Mutating a nanobody against a Pleurocapsales phycobilisome protein

The target is a phycobilisome protein from Pleurocapsales, or possibly one domain of it. The site is a largely helical surface that mixes hydrophobic and polar side chains and includes a few loop residues and the end of the chain.

Target sequence: MVVYFDRVKQISSKAYQMQKSTGLDFEECVEILEAIRKEVGDFCFWGANERLYKLILGYRQEGYPPRRAAFKALQDFYCQN

The binder is a nanobody (VHH) of 118 residues that reaches the site with all three CDR loops and part of its framework.

Starting design: QVQLVESGGGLVQPGGSLRLSCVASGFTVSTYGMNWFRQAPGKEREFVAGVFDNSGSTYYADSVKGRFTVSRDDAKNTVYLQMNSLKPEDTGVYYCKRAGFEPEEYLWGQGTQVTVSS

The predicted pose of the binder on its target:
């Protein structure tokens, strides 16, 4: 419980940026960003950007659940660069 | 100082196996996503397989799923590509690449040649 609140506070500015960029609900943006952070870790996490968020939005619009959309978008981002 | 060095390429018959190594120097391999790409003669470089930074989760191009396995040994600061059931279509120069969200984080190795031929 406490750990969950702390993590939400730690990523809130990124979640607002993502929400502005995608129109996704704030709580959904937090869920997606937590999934991304789990995959890439703290070192690279803060570099997540609007290009990634557009990929995530695309998968969400195709019906992928938030965590799956995050994973597929990360894969695409890393594969194409 | 910062570099990736691939090795383990060679000539192999169809159906054979090879294990490629990518040794990282100057940075900790688990702090970045690490990918394998390949380039066949006359073709564009294409993604093969990768491993995520923290989680170690792996992902593959459709053309290699079930045949190739990427892995990471943090103690040796090395990424591996185990290639089984090799086909002539797998022929190319295989590159290890450090991935990230910013272009400054990208780093390519020199490549190692894999040739699958009778």
């Amino acid at each position: 419980m406490v750990v969950y609140f702390d993590r939400v506070k730690q990523i809130s500015s990124k979640a607002y940026q993502m929400q502005k960029s995608t129109g996704l609900d704030f709580e959904e943006c937090v869920e997606i960003l937590e999934a991304i952070r789990k995959e890439v870790g703290d070192f690279c996490f803060w570099g997540a950007n609007e290009r990634l968020y557009k990929l995530i939005l695309g998968y969400r619009q195709e019906g992928y659940p938030p965590r799956r959309a995050a994973f597929k978008a990360l894969q695409d981002f890393y594969c194409q660069n | 100082q910062v570099q990736l060095v691939e090795s383990g390429g060679g000539l192999v018959q169809p159906g054979g196996s090879l294990r490629l190594s990518c040794v990282a120097s100057g940075f900790t391999v688990s702090t970045y996503g690490m990918n394998w790409f390949r380039q066949a003669p006359g073709k564009e470089r294409e993604f093969v397989a990768g491993v995520f930074d923290n989680s170690g989760s792996t992902y593959y191009a459709d053309s290699v799923k079930g045949r190739f396995t990427v892995s990471r040994d943090d103690a040796k600061n090395t990424v591996y590509l185990q290639m089984n059931s090799l086909k002539p279509e797998d022929t190319g120069v295989y590159y290890c690449k450090r991935a990230g969200f910013e272009p400054e984080e990208y780093l390519w190795g020199q490549g190692t040649q894999v040739t699958v031929s009778s």

Residues are numbered sequentially along each chain, not by an antibody scheme. Every structure and outcome here is computed, and none comes from an assay. Each variant carries one mutation in the binder and is compared with the template, the best design so far.

1. Variant Y106→F behaves as a severely compromised binder in the prediction. In the starting design, Y106 of CDR3 rests against the target's terminal residue, N81, whereas phenylalanine hardly reaches it. Only a hydroxyl is removed, which suggests that tyrosine's polar tip matters beside this polar residue, although no hydrogen bond to the target is modelled for it.

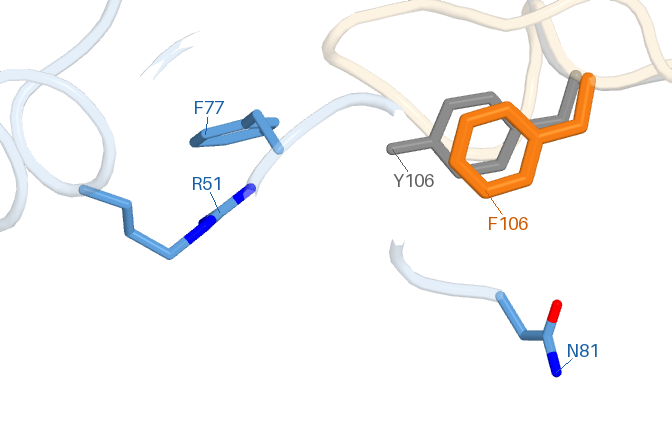
Y106→F near target R51, F77 and N81, with the old side chain gray, the new one orange and the target's residues blue. Throughout, dashed lines are the polar contacts of just the one model drawn; the text goes by what most predictions agree on, which may be fewer bonds.

2. Swapping in Y106→D is expected to leave the nanobody a much weaker binder of the target. No reliable pose emerges, so the new contacts are unknown. Aspartate is polar but short, charged and without a ring. Taken with the phenylalanine result, this suggests that the position needs both tyrosine's reach and its hydroxyl.

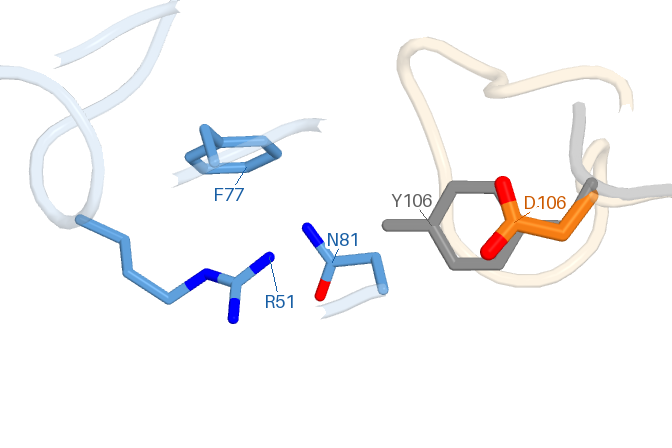
Y106→D laid onto the template's pose, near target R51, F77 and N81.

3. The F52→Q variant is predicted to be a far weaker binder than the template. F52 of CDR2 lies against the target's E39, F71, L74, Q75 and Y78, a helical patch rich in nonpolar surface. With glutamine, the complex cannot be placed with confidence. A flexible amide is probably a poor substitute for a flat, hydrophobic ring here.

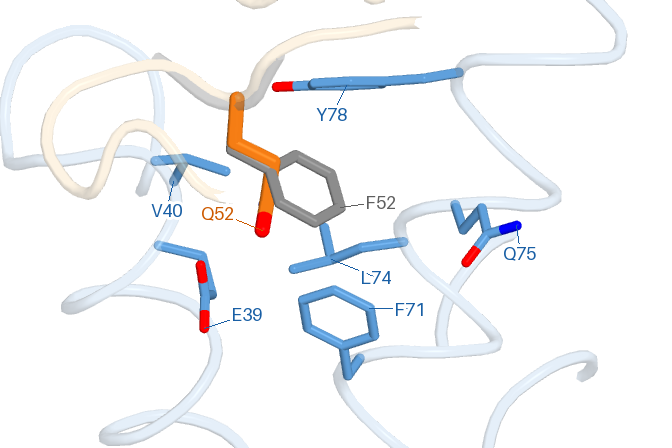
F52→Q laid onto the template's pose, with target E39, V40, F71, L74, Q75 and Y78.

4. S55→D is computed to be strongly unfavorable for binding. S55 of CDR2 grips the target's E39 with two hydrogen bonds, one backbone to backbone and one through the side chain. The aspartate variant has no trustworthy pose. It would set a negative charge beside the glutamate, so repulsion and the loss of a hydrogen-bond donor are likely causes.

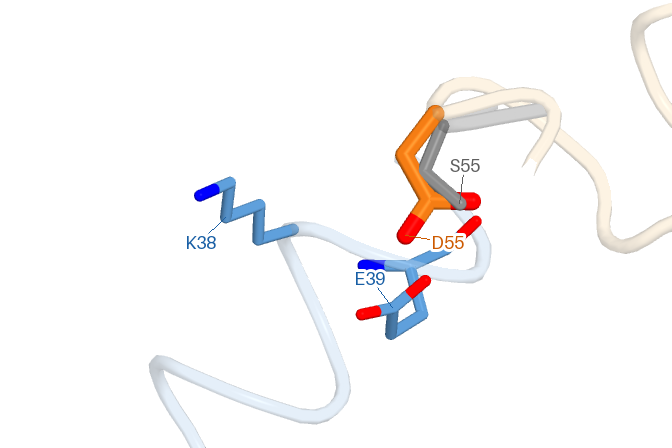
S55→D laid onto the template's pose, beside target K38 and E39.

5. Variant F52→P is modelled as a badly compromised binder. The ring that covers target F71, L74 and Y78 is gone, and the binding pose becomes uncertain. Proline is nonpolar but much smaller, and it restricts the backbone. Both replacements at this position point to a need for a large hydrophobic side chain.

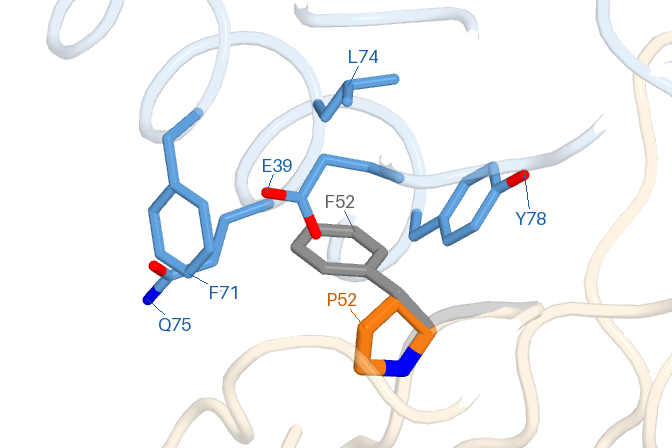
F52→P laid onto the template's pose, with target E39, F71, L74, Q75 and Y78.

6. Swapping in A99→V is predicted to make the nanobody a stronger binder of the target. This CDR3 position touches the target's Y78 both before and after the mutation. Valine adds two methyl groups, which plausibly fill the space against the aromatic ring more snugly. The variant becomes the template, and V99 is carried forward.

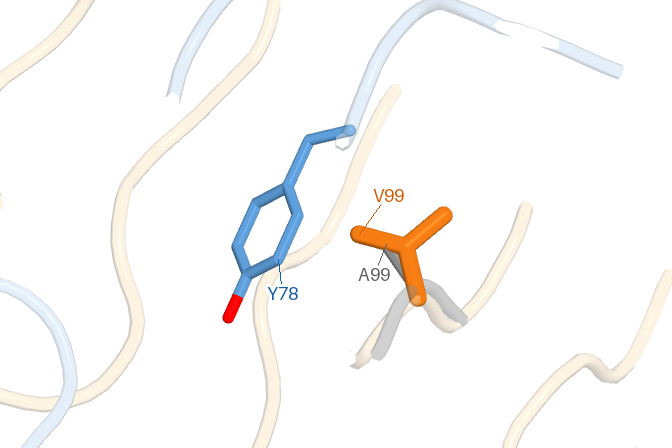
A99→V beside target Y78.

7. The G100→D variant is a much weaker predicted binder than the template. G100 of CDR3 only grazes target C44, F77 and Y78, and aspartate instead grazes F43 and N81. The binder's T31, Y32 and F52 lose contact with target F43, C44 and F71, respectively, while its F52 picks up V40 and its Y59 picks up Y78. A charged side chain in this mostly nonpolar spot seems to shift the whole fit.

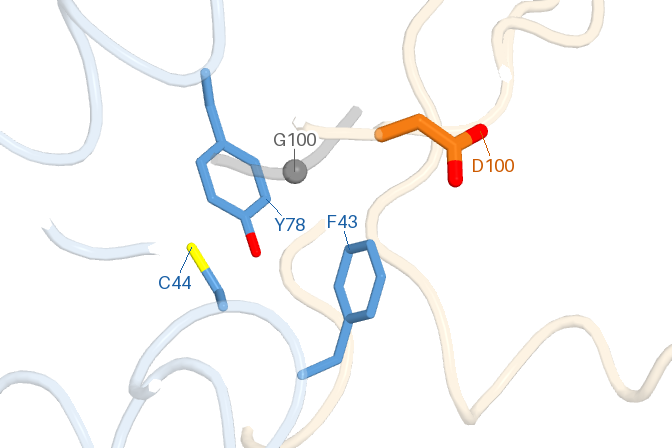
G100→D near target F43, C44 and Y78.

8. Y32→D is highly unfavorable for predicted binding. Y32 of CDR1 sits against F43 and C44 in a target loop, and the variant yields no dependable pose. Exchanging an aromatic ring for a small carboxylate presumably removes the cover from these hydrophobic residues and puts a charge next to them.

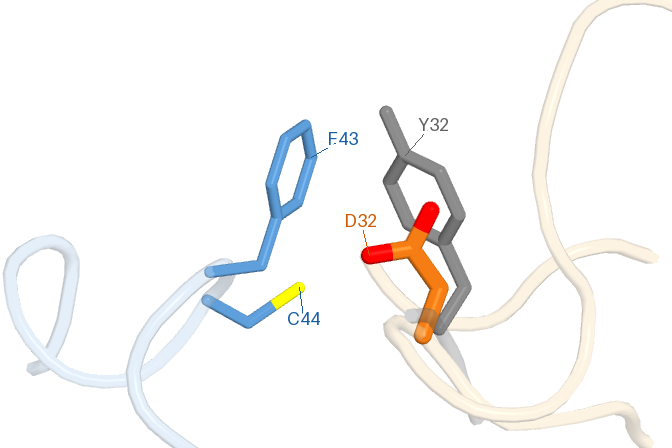
Y32→D laid onto the template's pose, beside target F43 and C44.

9. Variant T31→Y behaves, in the computation, as a binder about equivalent to the template. Threonine and tyrosine at this CDR1 position both lean on the target's F43, and the binder's Y59 gains a contact with target Y78. The position apparently has room for a larger side chain but gets little from it. The template keeps T31.

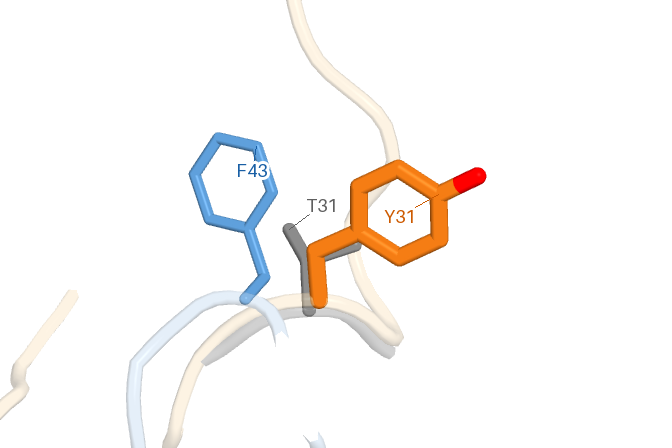
T31→Y beside target F43.

10. Swapping in G100→L is expected to leave the nanobody a weaker binder of the target. Leucine brushes target F43 as well as glycine's neighbors C44, F77 and Y78, but settles against none. The binder's F37 gains a contact with target Q80, while its Y32 loses C44 and its F101 loses a backbone hydrogen bond that the template makes to N49. Since charged and nonpolar replacements both cost something, the loop probably relies on glycine's small size or flexibility.

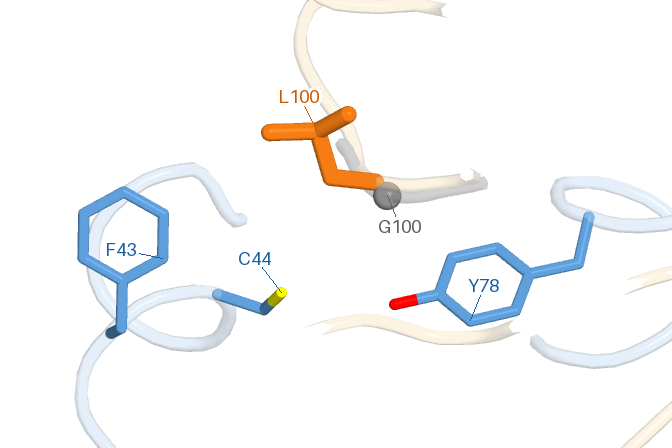
G100→L near target F43, C44 and Y78.

11. The S55→Y variant is computed to be a weaker binder than the template. Tyrosine keeps the backbone hydrogen bond to target E39 and lies against both K38 and E39, but serine's side-chain hydrogen bond disappears. The added surface does not seem to repay that loss. As with aspartate, the likely lesson is that E39 prefers a small, well-placed donor.

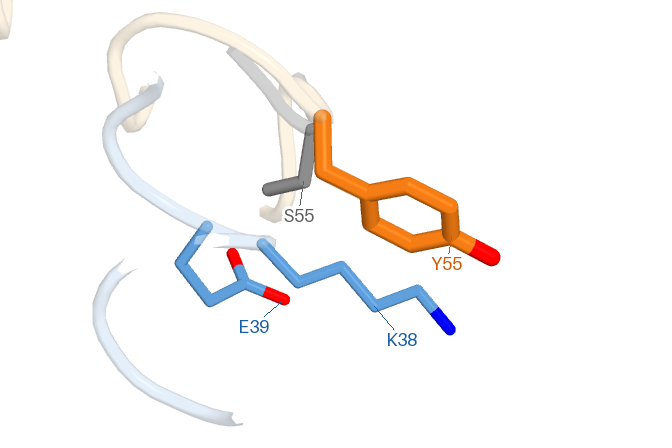
S55→Y beside target K38 and E39.

12. N35→E is predicted to be very unfavorable for binding. N35 of CDR1 makes a hydrogen bond to the backbone of the target's Y78, and with glutamate no convincing pose is found. Asparagine's amide can donate to a backbone carbonyl, whereas a longer, negatively charged glutamate cannot, which may account for the drop.

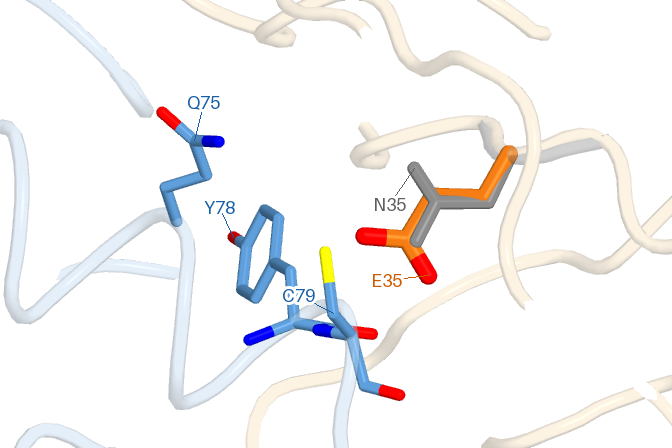
N35→E laid onto the template's pose, near target Q75, Y78 and C79.

13. Variant F101→T behaves as a heavily compromised binder in the modelling. F101 of CDR3 nestles among target V40, C44, G47, A48, L52, L74, F77 and Y78, with its backbone hydrogen-bonded to N49. The threonine variant cannot be positioned reliably. A small, partly polar side chain would presumably leave most of this hydrophobic pocket empty.

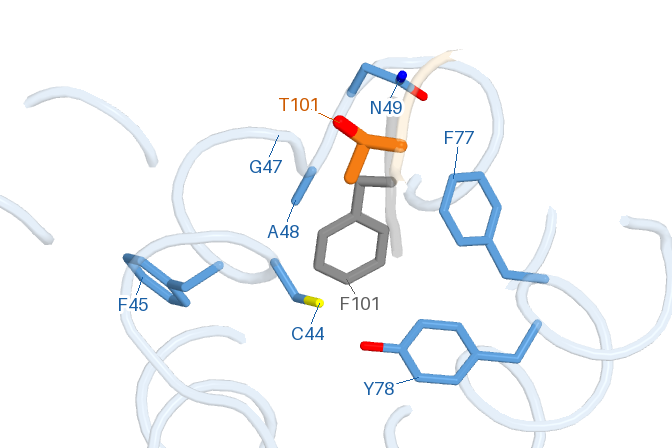
F101→T laid onto the template's pose, with target C44, F45, G47, A48, N49, F77 and Y78.

14. Swapping in F101→L leaves the nanobody a weaker predicted binder of the target. Leucine retains the backbone bond to target N49 and still meets G47, A48, L52, F77 and Y78, but it no longer reaches V40, C44 or L74. The loss is milder than with threonine, suggesting that hydrophobicity preserves the pose while the full ring is needed to fill the pocket.

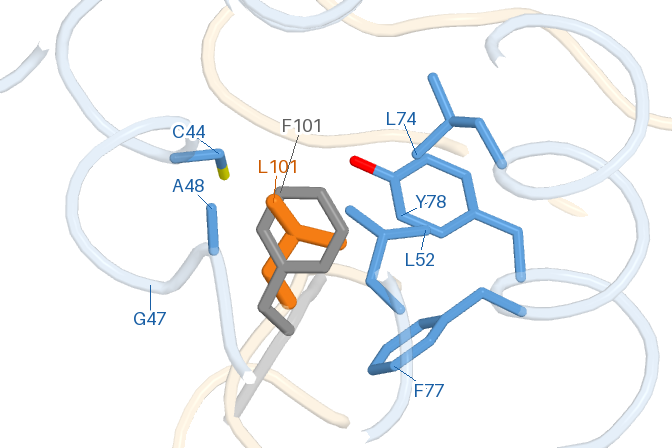
F101→L among target C44, G47, A48, L52, L74, F77 and Y78.

15. The E105→D variant is predicted to be a stronger binder than the template. At this CDR3 position, glutamate and aspartate alike make only glancing contact with the target's C44. The charge stays and the side chain shortens by one carbon. The contacts do not explain the gain, though an effect on the loop's shape is possible. D105 joins V99 in the new template.

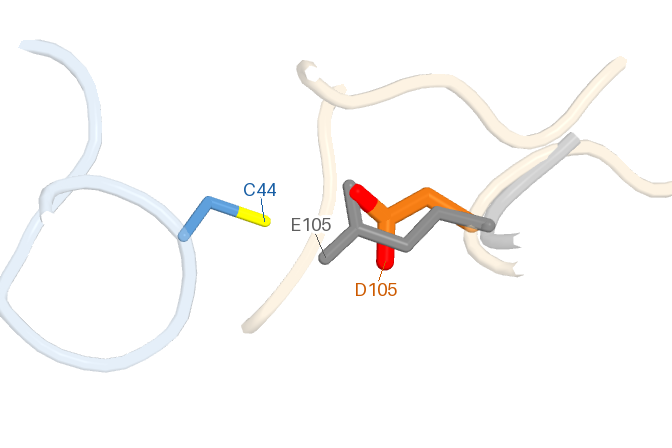
E105→D near target C44.

16. V99→A is unfavorable for binding in the computed complex. The mutation restores the original alanine, now with D105 present. Both residues touch the target's Y78, so the difference probably lies in how fully they pack against it. Valine is thus preferred with either acidic residue at binder position 105, and it stays.

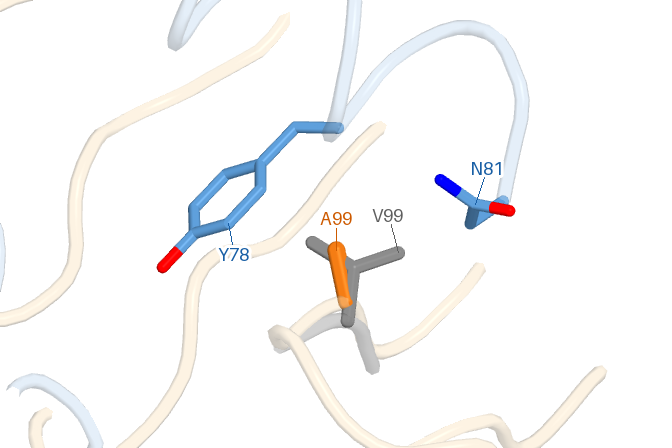
V99→A near target Y78 and N81.

17. Variant N35→H is predicted to behave as a greatly compromised binder. Histidine presses against target Y78 but loses asparagine's hydrogen bond to its backbone. The binder's Y59 also comes away from target C79, and its F101 loses the bond to N49. Histidine can be a donor, so this result and the glutamate one together suggest that asparagine's size and geometry matter too.

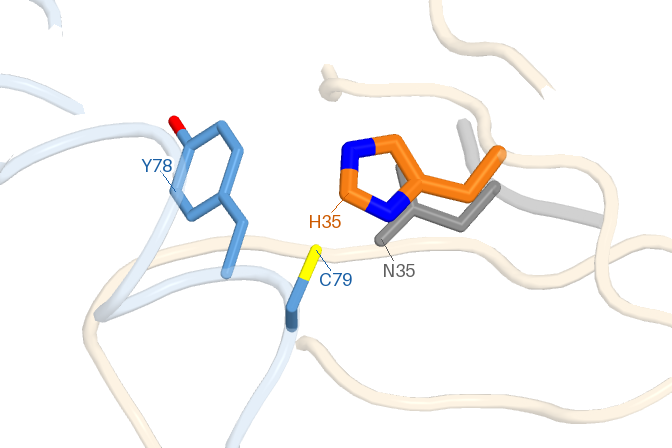
N35→H beside target Y78 and C79.

18. Swapping in K97→D is expected to leave the nanobody a far weaker binder of the target. K97 of CDR3 hydrogen-bonds to the backbone of target N81, and the aspartate variant has no well-defined pose. Because N81 ends the modelled chain, lysine's long, positive side chain may suit a terminal carboxylate there. Aspartate cannot donate the bond and could repel that group.

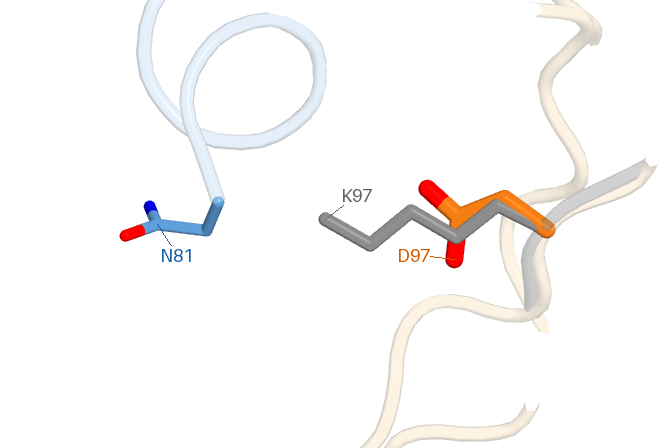
K97→D laid onto the template's pose, near target N81.

The best design overall is the starting nanobody with A99→V and E105→D. It is predicted to bind better than the start, and its interface is modelled with confidence.

Final design: QVQLVESGGGLVQPGGSLRLSCVASGFTVSTYGMNWFRQAPGKEREFVAGVFDNSGSTYYADSVKGRFTVSRDDAKNTVYLQMNSLKPEDTGVYYCKRVGFEPEDYLWGQGTQVTVSS

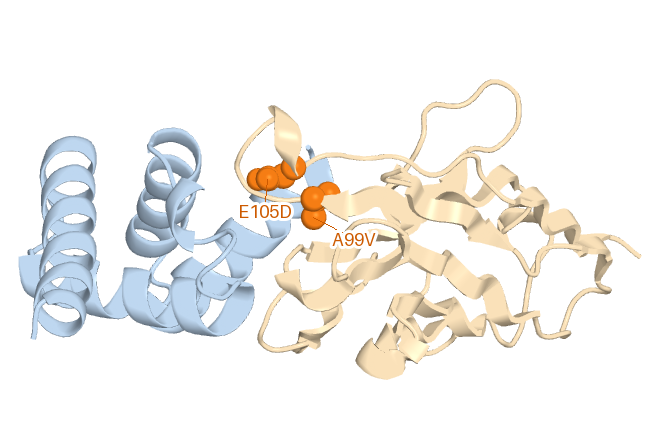
The whole final complex, with the target pale blue, the binder pale orange and the side chains that differ from the start as orange spheres.

The predictions favor a binder that covers the target's hydrophobic surface with aromatic rings. Binder F101 fills the pocket lined by target V40, C44, L52, L74, F77 and Y78, binder F52 covers the patch around F71, L74 and Y78, and binder Y32 rests on F43 and C44. Beside these, valine suits binder position 99 better than alanine, and glycine is preferred at 100.

They also favor closely fitted polar partners: a small hydroxyl at binder position 55 for target E39, asparagine at 35 for the backbone of Y78, and lysine at 97 with tyrosine at 106 for N81. Binder position 31 tolerates threonine or tyrosine, and 105 does better with aspartate than glutamate, for reasons that remain unclear.

The changes to avoid, on these predictions, are shrinking the aromatic anchors, adding bulk at binder positions 35, 55 or 100, removing the hydroxyl at 106, and introducing negative charge at 32, 35, 55, 97, 100 or 106.